# Designing a minibinder against ArsD

The target was ArsD, the arsenical resistance operon trans-acting repressor, from Actinomycetota.

Target sequence: MRDAADHTSTRSHVDLLVVDKPGVSSGCACSATDPALPRFAGDLEWLRWQGVTVRRIDPRVTGKELGGDADATAAVATHGYESLPIILVDGRVRHVGAYPDRATLTAIVAAAKDGTTGPDEE

Starting binder sequence: QSKEEKASTLLSALTYMMEEIKTNAKNEKDRKKAEKKFRKKAHKKIKEDGLSKKELKKTLDEYAEYFKDYGDWLIEIIDEYFALQ

Predicted complex (target, then binder):
């Protein structure tokens, strides 16, 4: 059986987008109250080394128009600005309200690679 | 992104690398191969971001409690890169 017509070359490729809480991705990993932010930034860099495309949008830099990104704009319209950070995988919201730990982030990416994405639960 | 933020990001990514190697390496050969690959990626990132030895060590010291289990290993990687320059 040949399904070449349905096949895209990016089935195993993952596109990760983080819409940050304003001011968090000013790149400062040293939030006085949350050492998990240096870990999260490093986790994203590790994912990049593994071939994941990783982008971050900081609303403090872009403003509420989010650089014109359609997926980010739709996510914020749906979940609210107060629900930041929002993490999208291949354009779909997979985590809201907090920066995930390493295990959670790894699971989200692994699920996307398998094409087995859960419902939009957070 | 400031140089300090780039430094902390790199150092934290290396902790993830070390955890993955410790967890997943099946033998010494596999471990050395994985470590060599990721040391090269770390060195490339140091160069791309223009990070100095002083910045990296200052960052490591500033976040010493967070990095304490990896401190000597991170210092080794930093020193290796700058010895080749």
């Amino acid at each position: 059986m040949r399904d070449a017509a349905d096949h895209t070359s990016t089935r195993s490729h993952v596109d990760l987008l983080v819409v940050d809480k304003p001011g968090v991705s000013s790149g400062c990993a040293c939030s006085a109250t949350d050492p998990a932010l240096p870990r999260f930034a490093g986790d994203l860099e590790w994912l990049r080394w593994q071939g994941v495309t990783v982008r971050r949008i900081d609303p403090r830099v872009t403003g509420k128009e989010l650089g014109g990104d359609a997926d980010a704009t739709a996510a914020v319209a749906t979940h609210g600005y107060e629900s930041l950070p929002i993490i999208l995988v291949d354009g779909r919201v997979r985590h809201v309200g907090a920066y995930p730990d390493r295990a959670t982030l790894t699971a989200i990416v692994a699920a996307a690679k398998d094409g087995t994405t859960g419902p939009d639960e957070e | 992104q400031s140089k300090e933020e780039k430094a902390s990001t790199l150092l934290s990514a290396l902790t993830y690398m070390m955890e993955e190697i410790k967890t997943n390496a099946k033998n010494e050969k596999d471990r050395k191969k994985a470590e060599k690959k990721f040391r090269k990626k770390a060195h490339k990132k140091i160069k791309e971001d223009g990070l100095s030895k002083k910045e990296l060590k200052k960052t490591l010291d500033e976040y010493a409690e967070y990095f304490k289990d990896y401190g000597d290993w991170l210092i080794e990687i930093i020193d290796e890169y700058f010895a080749l320059q």

All structures and binding effects described here came from computational prediction rather than experiment.

## Trial 1: L14I and T15D

Summary for L14I with T15D: predicted binding moved sharply downward. In binder helix 1, Leu14 had packed against target Trp49, while Thr15 grazed target Arg102. The variant could not be placed reliably, so neither edit could be singled out. The starting design remained the running best.

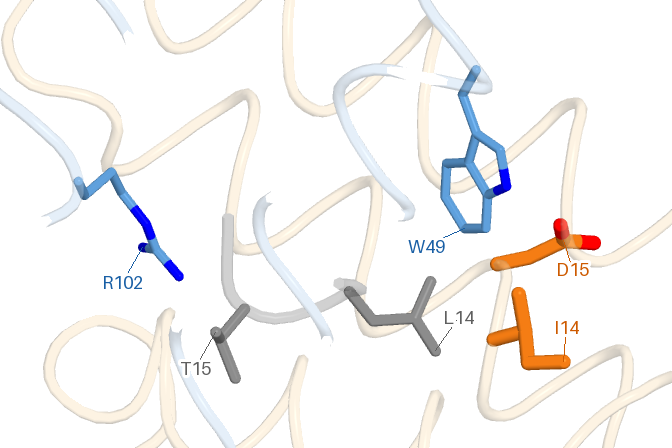
L14I and T15D overlaid on the earlier pose near target Trp49 and Arg102, with old side chains gray, new ones orange and target residues blue. These views use one predicted model apiece and draw its polar contacts as dashes; the description keeps to bonds found in a majority of the models.

## Trial 2: E20I and K41G

In the E20I and K41G variant, predicted binding was much weaker than in the running best. Binder Glu20 had rested on target Trp46, and Lys41, in helix 2, on target Trp49. Glycine removes a side chain and can loosen a helix, but with no dependable pose that explanation remained tentative.

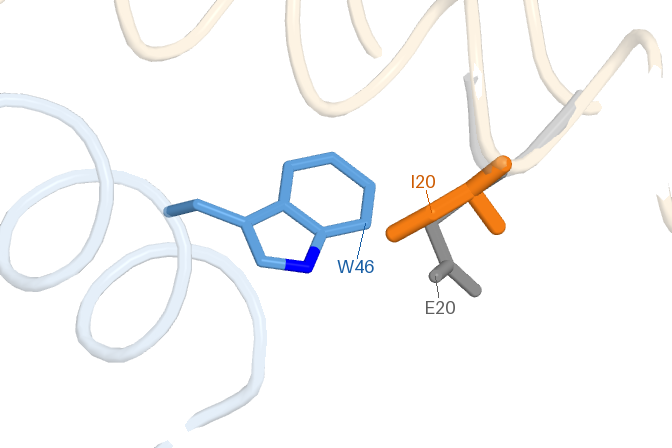
E20I overlaid on the earlier pose beside target Trp46.

## Trial 3: E5Y and T15F

If E5Y and T15F were made, binding would probably be compromised. Binder Glu5 had hydrogen-bonded to the backbone of target loop residue Cys28. Both edits put bulky rings on helix 1, though the placement was too uncertain to show whether either interfered.

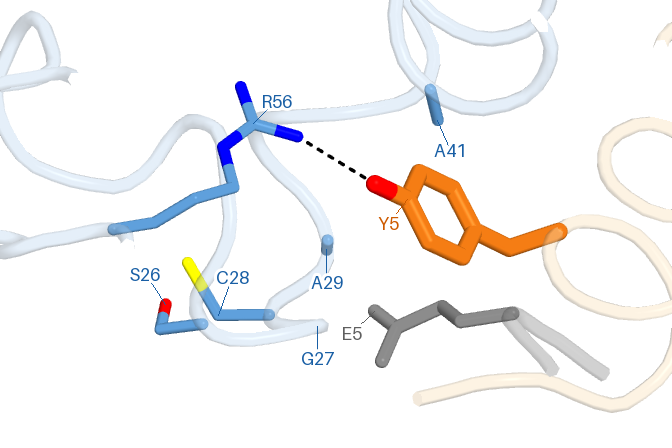
E5Y near target Gly27, Cys28 and Ala29.

## Trial 4: L14I and Y66F

For L14I with Y66F, the predicted direction of binding was downward. Tyr66, in binder helix 3, had packed on target Arg39 and hydrogen-bonded to its backbone. Phenylalanine lacks the hydroxyl for that bond, but the pose was unreliable and Ile14 could also have been responsible.

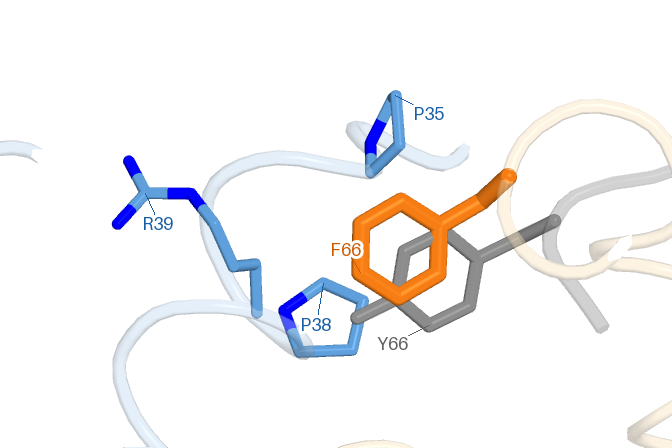
Y66F near target Pro35, Pro38 and Arg39.

## Trial 5: S12F and Y16G

With S12F and Y16G, modelled binding was much stronger than in the running best. Binder Ser12 had hydrogen-bonded to the backbone of target Pro38, whereas Phe12 packed against Pro38 and Arg39. A proline ring and the carbon stem of arginine both offer surfaces suited to an aromatic group.

Binder Tyr16 had packed on target Asp43, Trp46 and Arg102 and hydrogen-bonded to Thr106. Gly16 only brushed Trp46 and Arg102, and binder Glu19 lost its salt bridge to Arg102. Moving bulk from position 16 to 12 may have seated the helix better, although the edits were not separated. Both were carried forward.

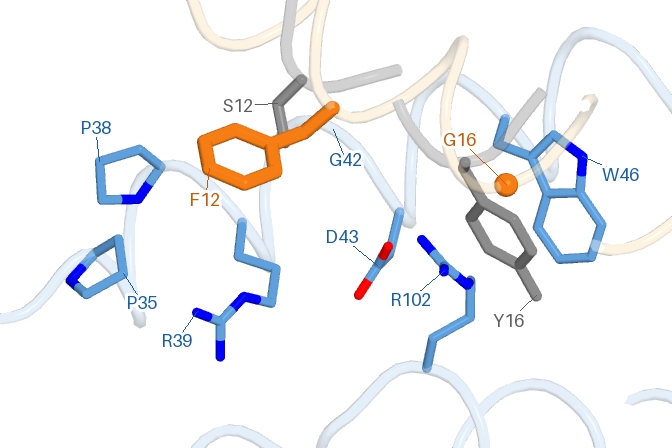
S12F and Y16G among target Pro38, Arg39, Asp43, Trp46 and Arg102.

## Trial 6: L14V and Y66L

Making L14V and Y66L would probably leave binding about unchanged. Binder Val14 still reached target Trp49. Binder Tyr66 had by now been packing on target Pro35 and hydrogen-bonding to the Thr33 backbone, while Leu66 only skimmed Pro35 and Arg39. New packing of binder Ala42 on Trp49 may have compensated. Neither edit was kept.

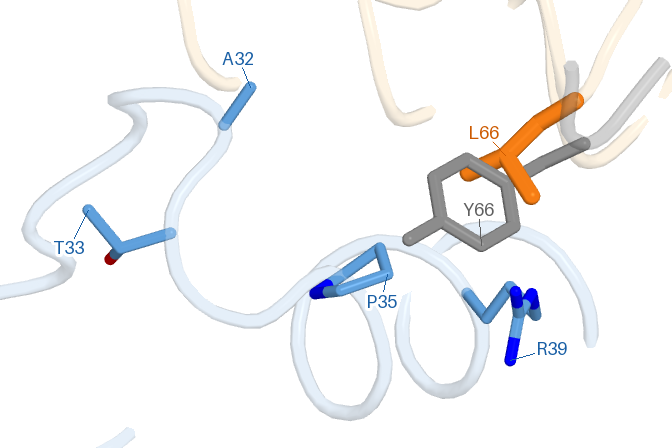
Y66L near target Thr33, Pro35 and Arg39.

## Trial 7: K45N and E62I

Summary for K45N with E62I: no clear shift in predicted binding. Binder Lys45 had formed a salt bridge with target Glu45. Asn45 hydrogen-bonded there instead and packed on target Trp49, suggesting that a neutral polar partner could serve. Binder Ile62 largely lost the contact Glu62 had made with target Ala32. The running best stayed.

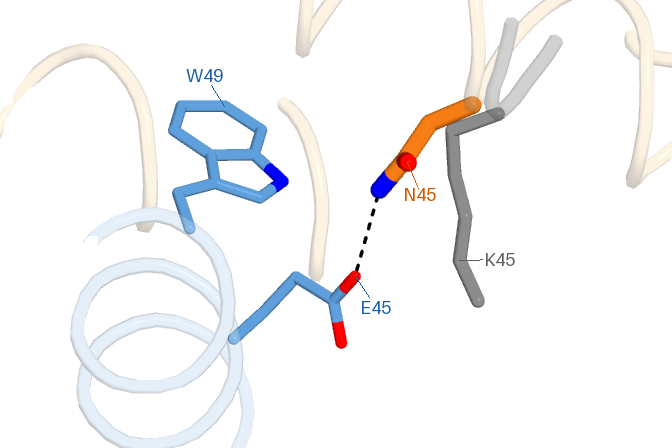
K45N beside target Glu45 and Trp49.

## Trial 8: F12E and K45N

In the F12E and K45N variant, computed binding was far weaker than in the running best. No trustworthy pose emerged. Since binder Asn45 had just been tolerated, suspicion fell on replacing the ring that covered target Pro38 and Arg39 with a charged group.

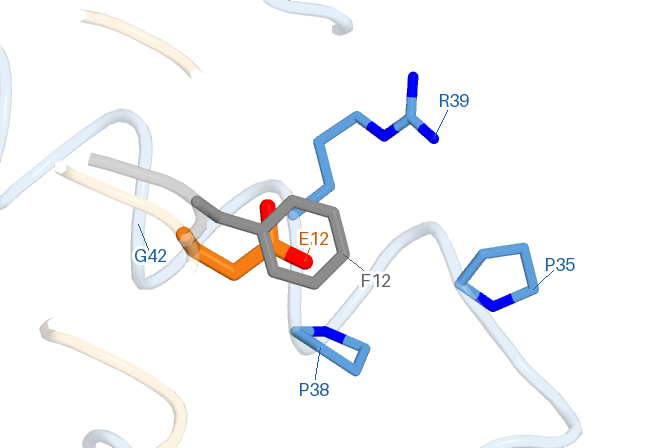
F12E near target Pro38 and Arg39.

## Trial 9: F12E and K41E

If F12E and K41E were made, binding would be expected to suffer greatly. Binder Glu12 still packed on target Pro38 and Arg39 and added Gly42, while Glu41 stayed on target Trp49. Binder Tyr63, however, lost target Pro35 and Pro38. A carboxylate is costly to bury, so Glu12 may have occupied the site without suiting it.

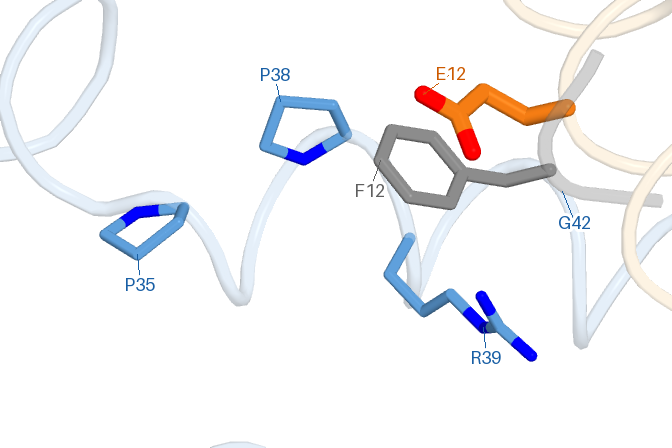
F12E among target Pro35, Pro38, Arg39 and Gly42.

## Trial 10: A13V and T15D

For A13V with T15D, predicted binding went steeply downward. Binder Ala13 had nestled against target Gly42, Glu45, Trp46 and Trp49. Val13 lost Trp46, perhaps because its branched side chain fitted that close space poorly. Binder Thr15 had been hydrogen-bonding to target Arg102, but Asp15 held no lasting contact despite its complementary charge.

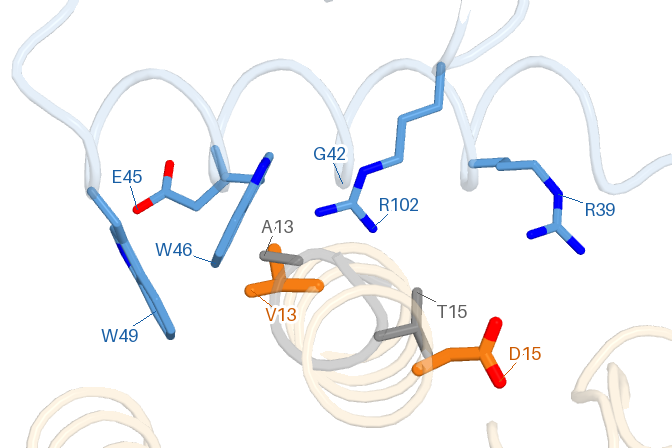
A13V and T15D near target Gly42, Glu45, Trp46, Trp49 and Arg102.

## Trial 11: F12Y and L14E

With F12Y and L14E, predicted binding was about as strong as in the running best. Binder Tyr12 preserved the packing on target Pro38 and Arg39, reached Gly42, and hydrogen-bonded through its backbone to Arg102. Binder Glu14 still lay against target Trp49. Position 12 seemed to accept either ring, and position 14 even a charge. Neither edit was adopted.

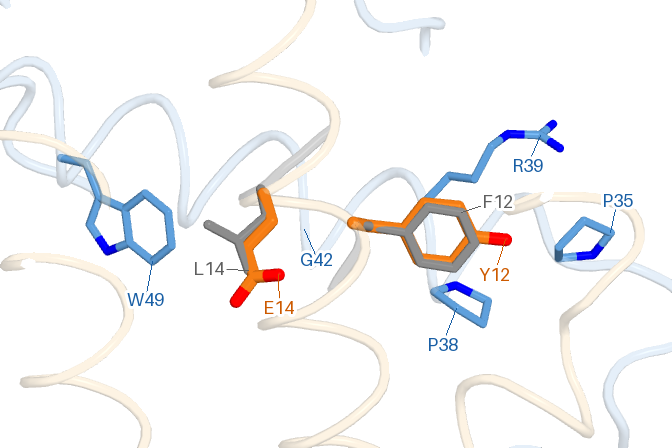
F12Y and L14E near target Pro38, Arg39, Gly42 and Trp49.

## Trial 12: T9I and E20S

If T9I and E20S were made, binding would probably be improved. Binder Thr9 had packed on target Glu45, and Ile9 also covered target Ala41, a plausible match between nonpolar groups. Binder Ser20 retained the contact with target Trp46 while shedding a charge. Target Arg102 regained its salt bridge with binder Glu19 and hydrogen-bonded to the Phe12 backbone. The pair entered the running best, with credit unresolved.

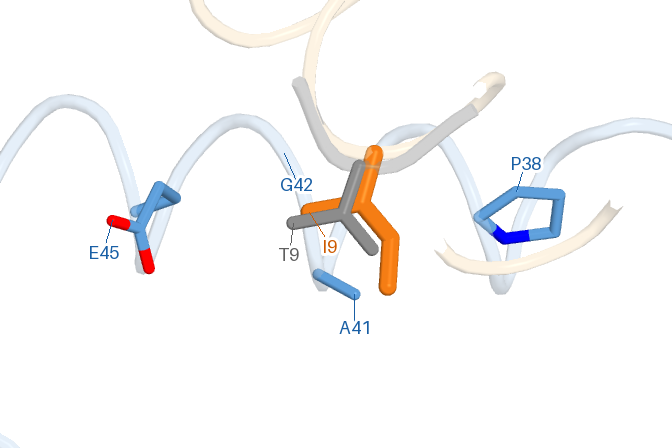
T9I near target Ala41 and Glu45.

## Trial 13: S8L and K41P

Summary for S8L with K41P: predicted binding moved upward. Binder Ser8 had hardly reached target Pro38, whereas Leu8 packed on it, and binder Ile9 traded target Glu45 for Pro38. Fuller nonpolar cover of this proline may have helped. Binder Pro41 kept the contact with target Trp49; proline usually strains a helix, and its separate effect was unknown. Both edits were carried forward.

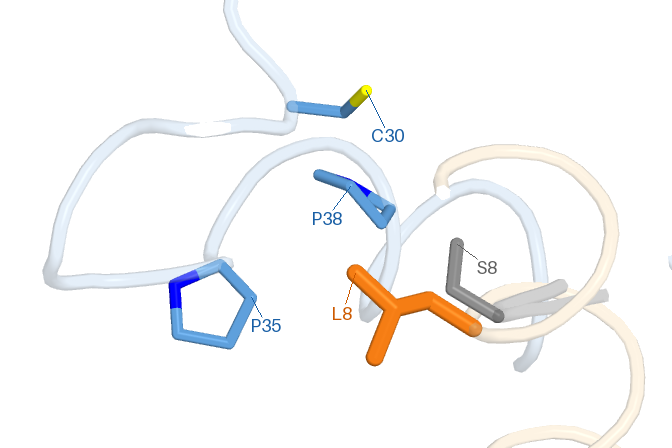
S8L near target Cys30, Pro35 and Pro38.

## Trial 14: M17L and K45M

In the M17L and K45M variant, modelled binding was much weaker than in the running best. Binder Met17 had packed on target Trp46, which the shorter Leu17 scarcely reached. Binder Met45 gave up the salt bridge to target Glu45 and lay on Trp49. The pose shifted, and binder Leu10, Ala13 and Leu14 all lost Trp49. Either edit might have unseated helix 1.

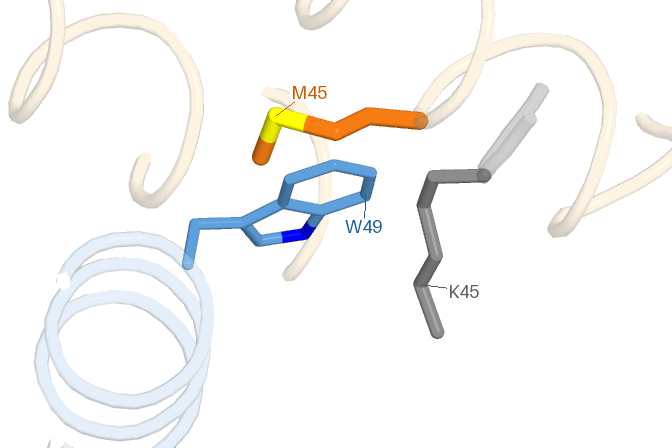
K45M beside target Trp49, with the old binder overlaid on the new pose.

## Trial 15: K45E and Y63M

Making K45E and Y63M would probably compromise binding severely. The first edit replaced the binder's partner for target Glu45 with a like charge, and the second removed a ring that had packed on target Pro35. Repulsion was plausible, but no reliable pose was available to support it.

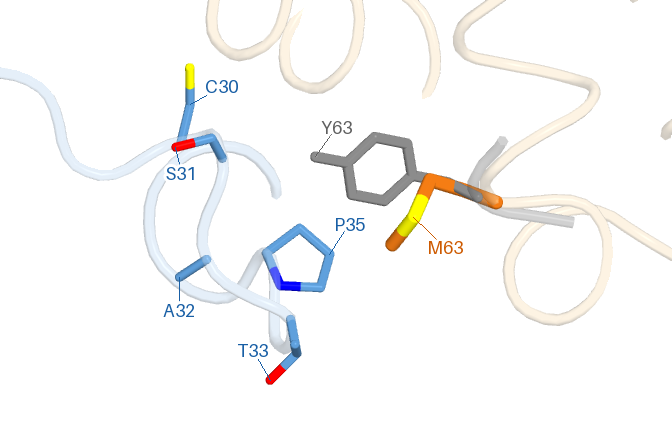
Y63M overlaid on the earlier pose near target Ala32, Thr33 and Pro35.

## Trial 16: F38Y and E76K

For F38Y with E76K, predicted binding showed no clear movement. Binder Tyr38 packed on target Trp46, Trp49 and Gln50 just as Phe38 had, suggesting that the ring mattered more than the hydroxyl. Position 76, in binder helix 4, made no persistent target contact with either charge. The running best stayed.

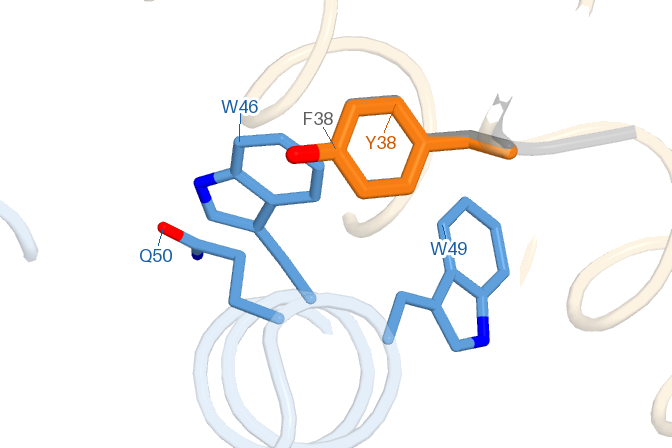
F38Y against target Trp46, Trp49 and Gln50.

## Trial 17: L8I and L14M

With L8I and L14M, computed binding roughly matched the running best. Binder Met14 retained target Trp49. Ile8 packed on target Cys30 instead of Pro38, which binder Ile9 also lost. New contacts between binder Tyr66 and target Ala32 may have offset this. Neither edit was kept.

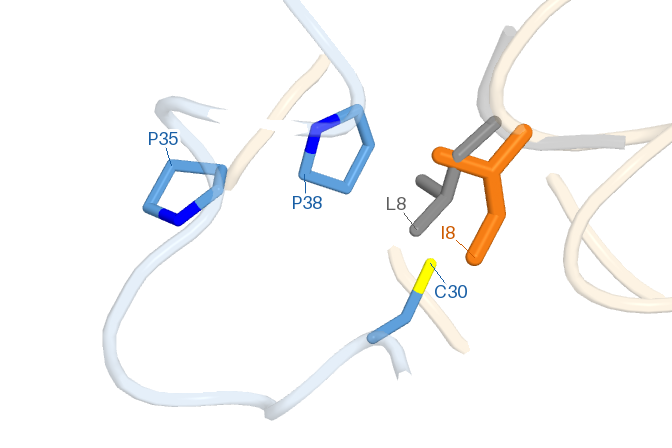
L8I near target Cys30, Pro35 and Pro38.

## The final design and what the target wants

The best design came from trial 13 and carried S8L, T9I, S12F, Y16G, E20S and K41P. Its interface was confidently modelled, and its predicted binding far exceeded that of the start.

Final binder sequence: QSKEEKALILLFALTGMMESIKTNAKNEKDRKKAEKKFRKPAHKKIKEDGLSKKELKKTLDEYAEYFKDYGDWLIEIIDEYFALQ

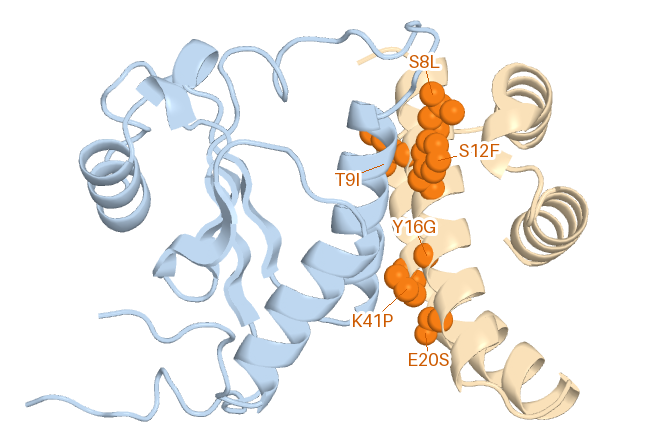
The whole final complex, with the target pale blue, the binder pale orange and side chains that differ from the start as orange spheres.

The predictions favored nonpolar cover over target Pro38, Arg39 and Ala41: aliphatic side chains at binder positions 8 and 9, and an aromatic ring at 12, introduced together with glycine at 16. Around target Trp46 and Trp49, they favored a small Ala13, a long Met17 and an aromatic residue at 38, supported by Leu10, Ser20 and Pro41. Position 14 accepted valine, glutamate and methionine, although both isoleucine variants fared worse.

The favored polar partners were binder Thr15 and Glu19 for target Arg102, and lysine, or possibly asparagine, at binder position 45 for target Glu45. Binder Tyr63 and Tyr66 covered the target loop at Pro35, with Tyr66 appearing replaceable by leucine.

The predictions argued most consistently against acidic residues at binder positions 12 and 15. They also cautioned against enlarging Ala13, shortening Met17, or leaving target Glu45 facing a nonpolar or acidic side chain, though each of these warnings rested on paired edits.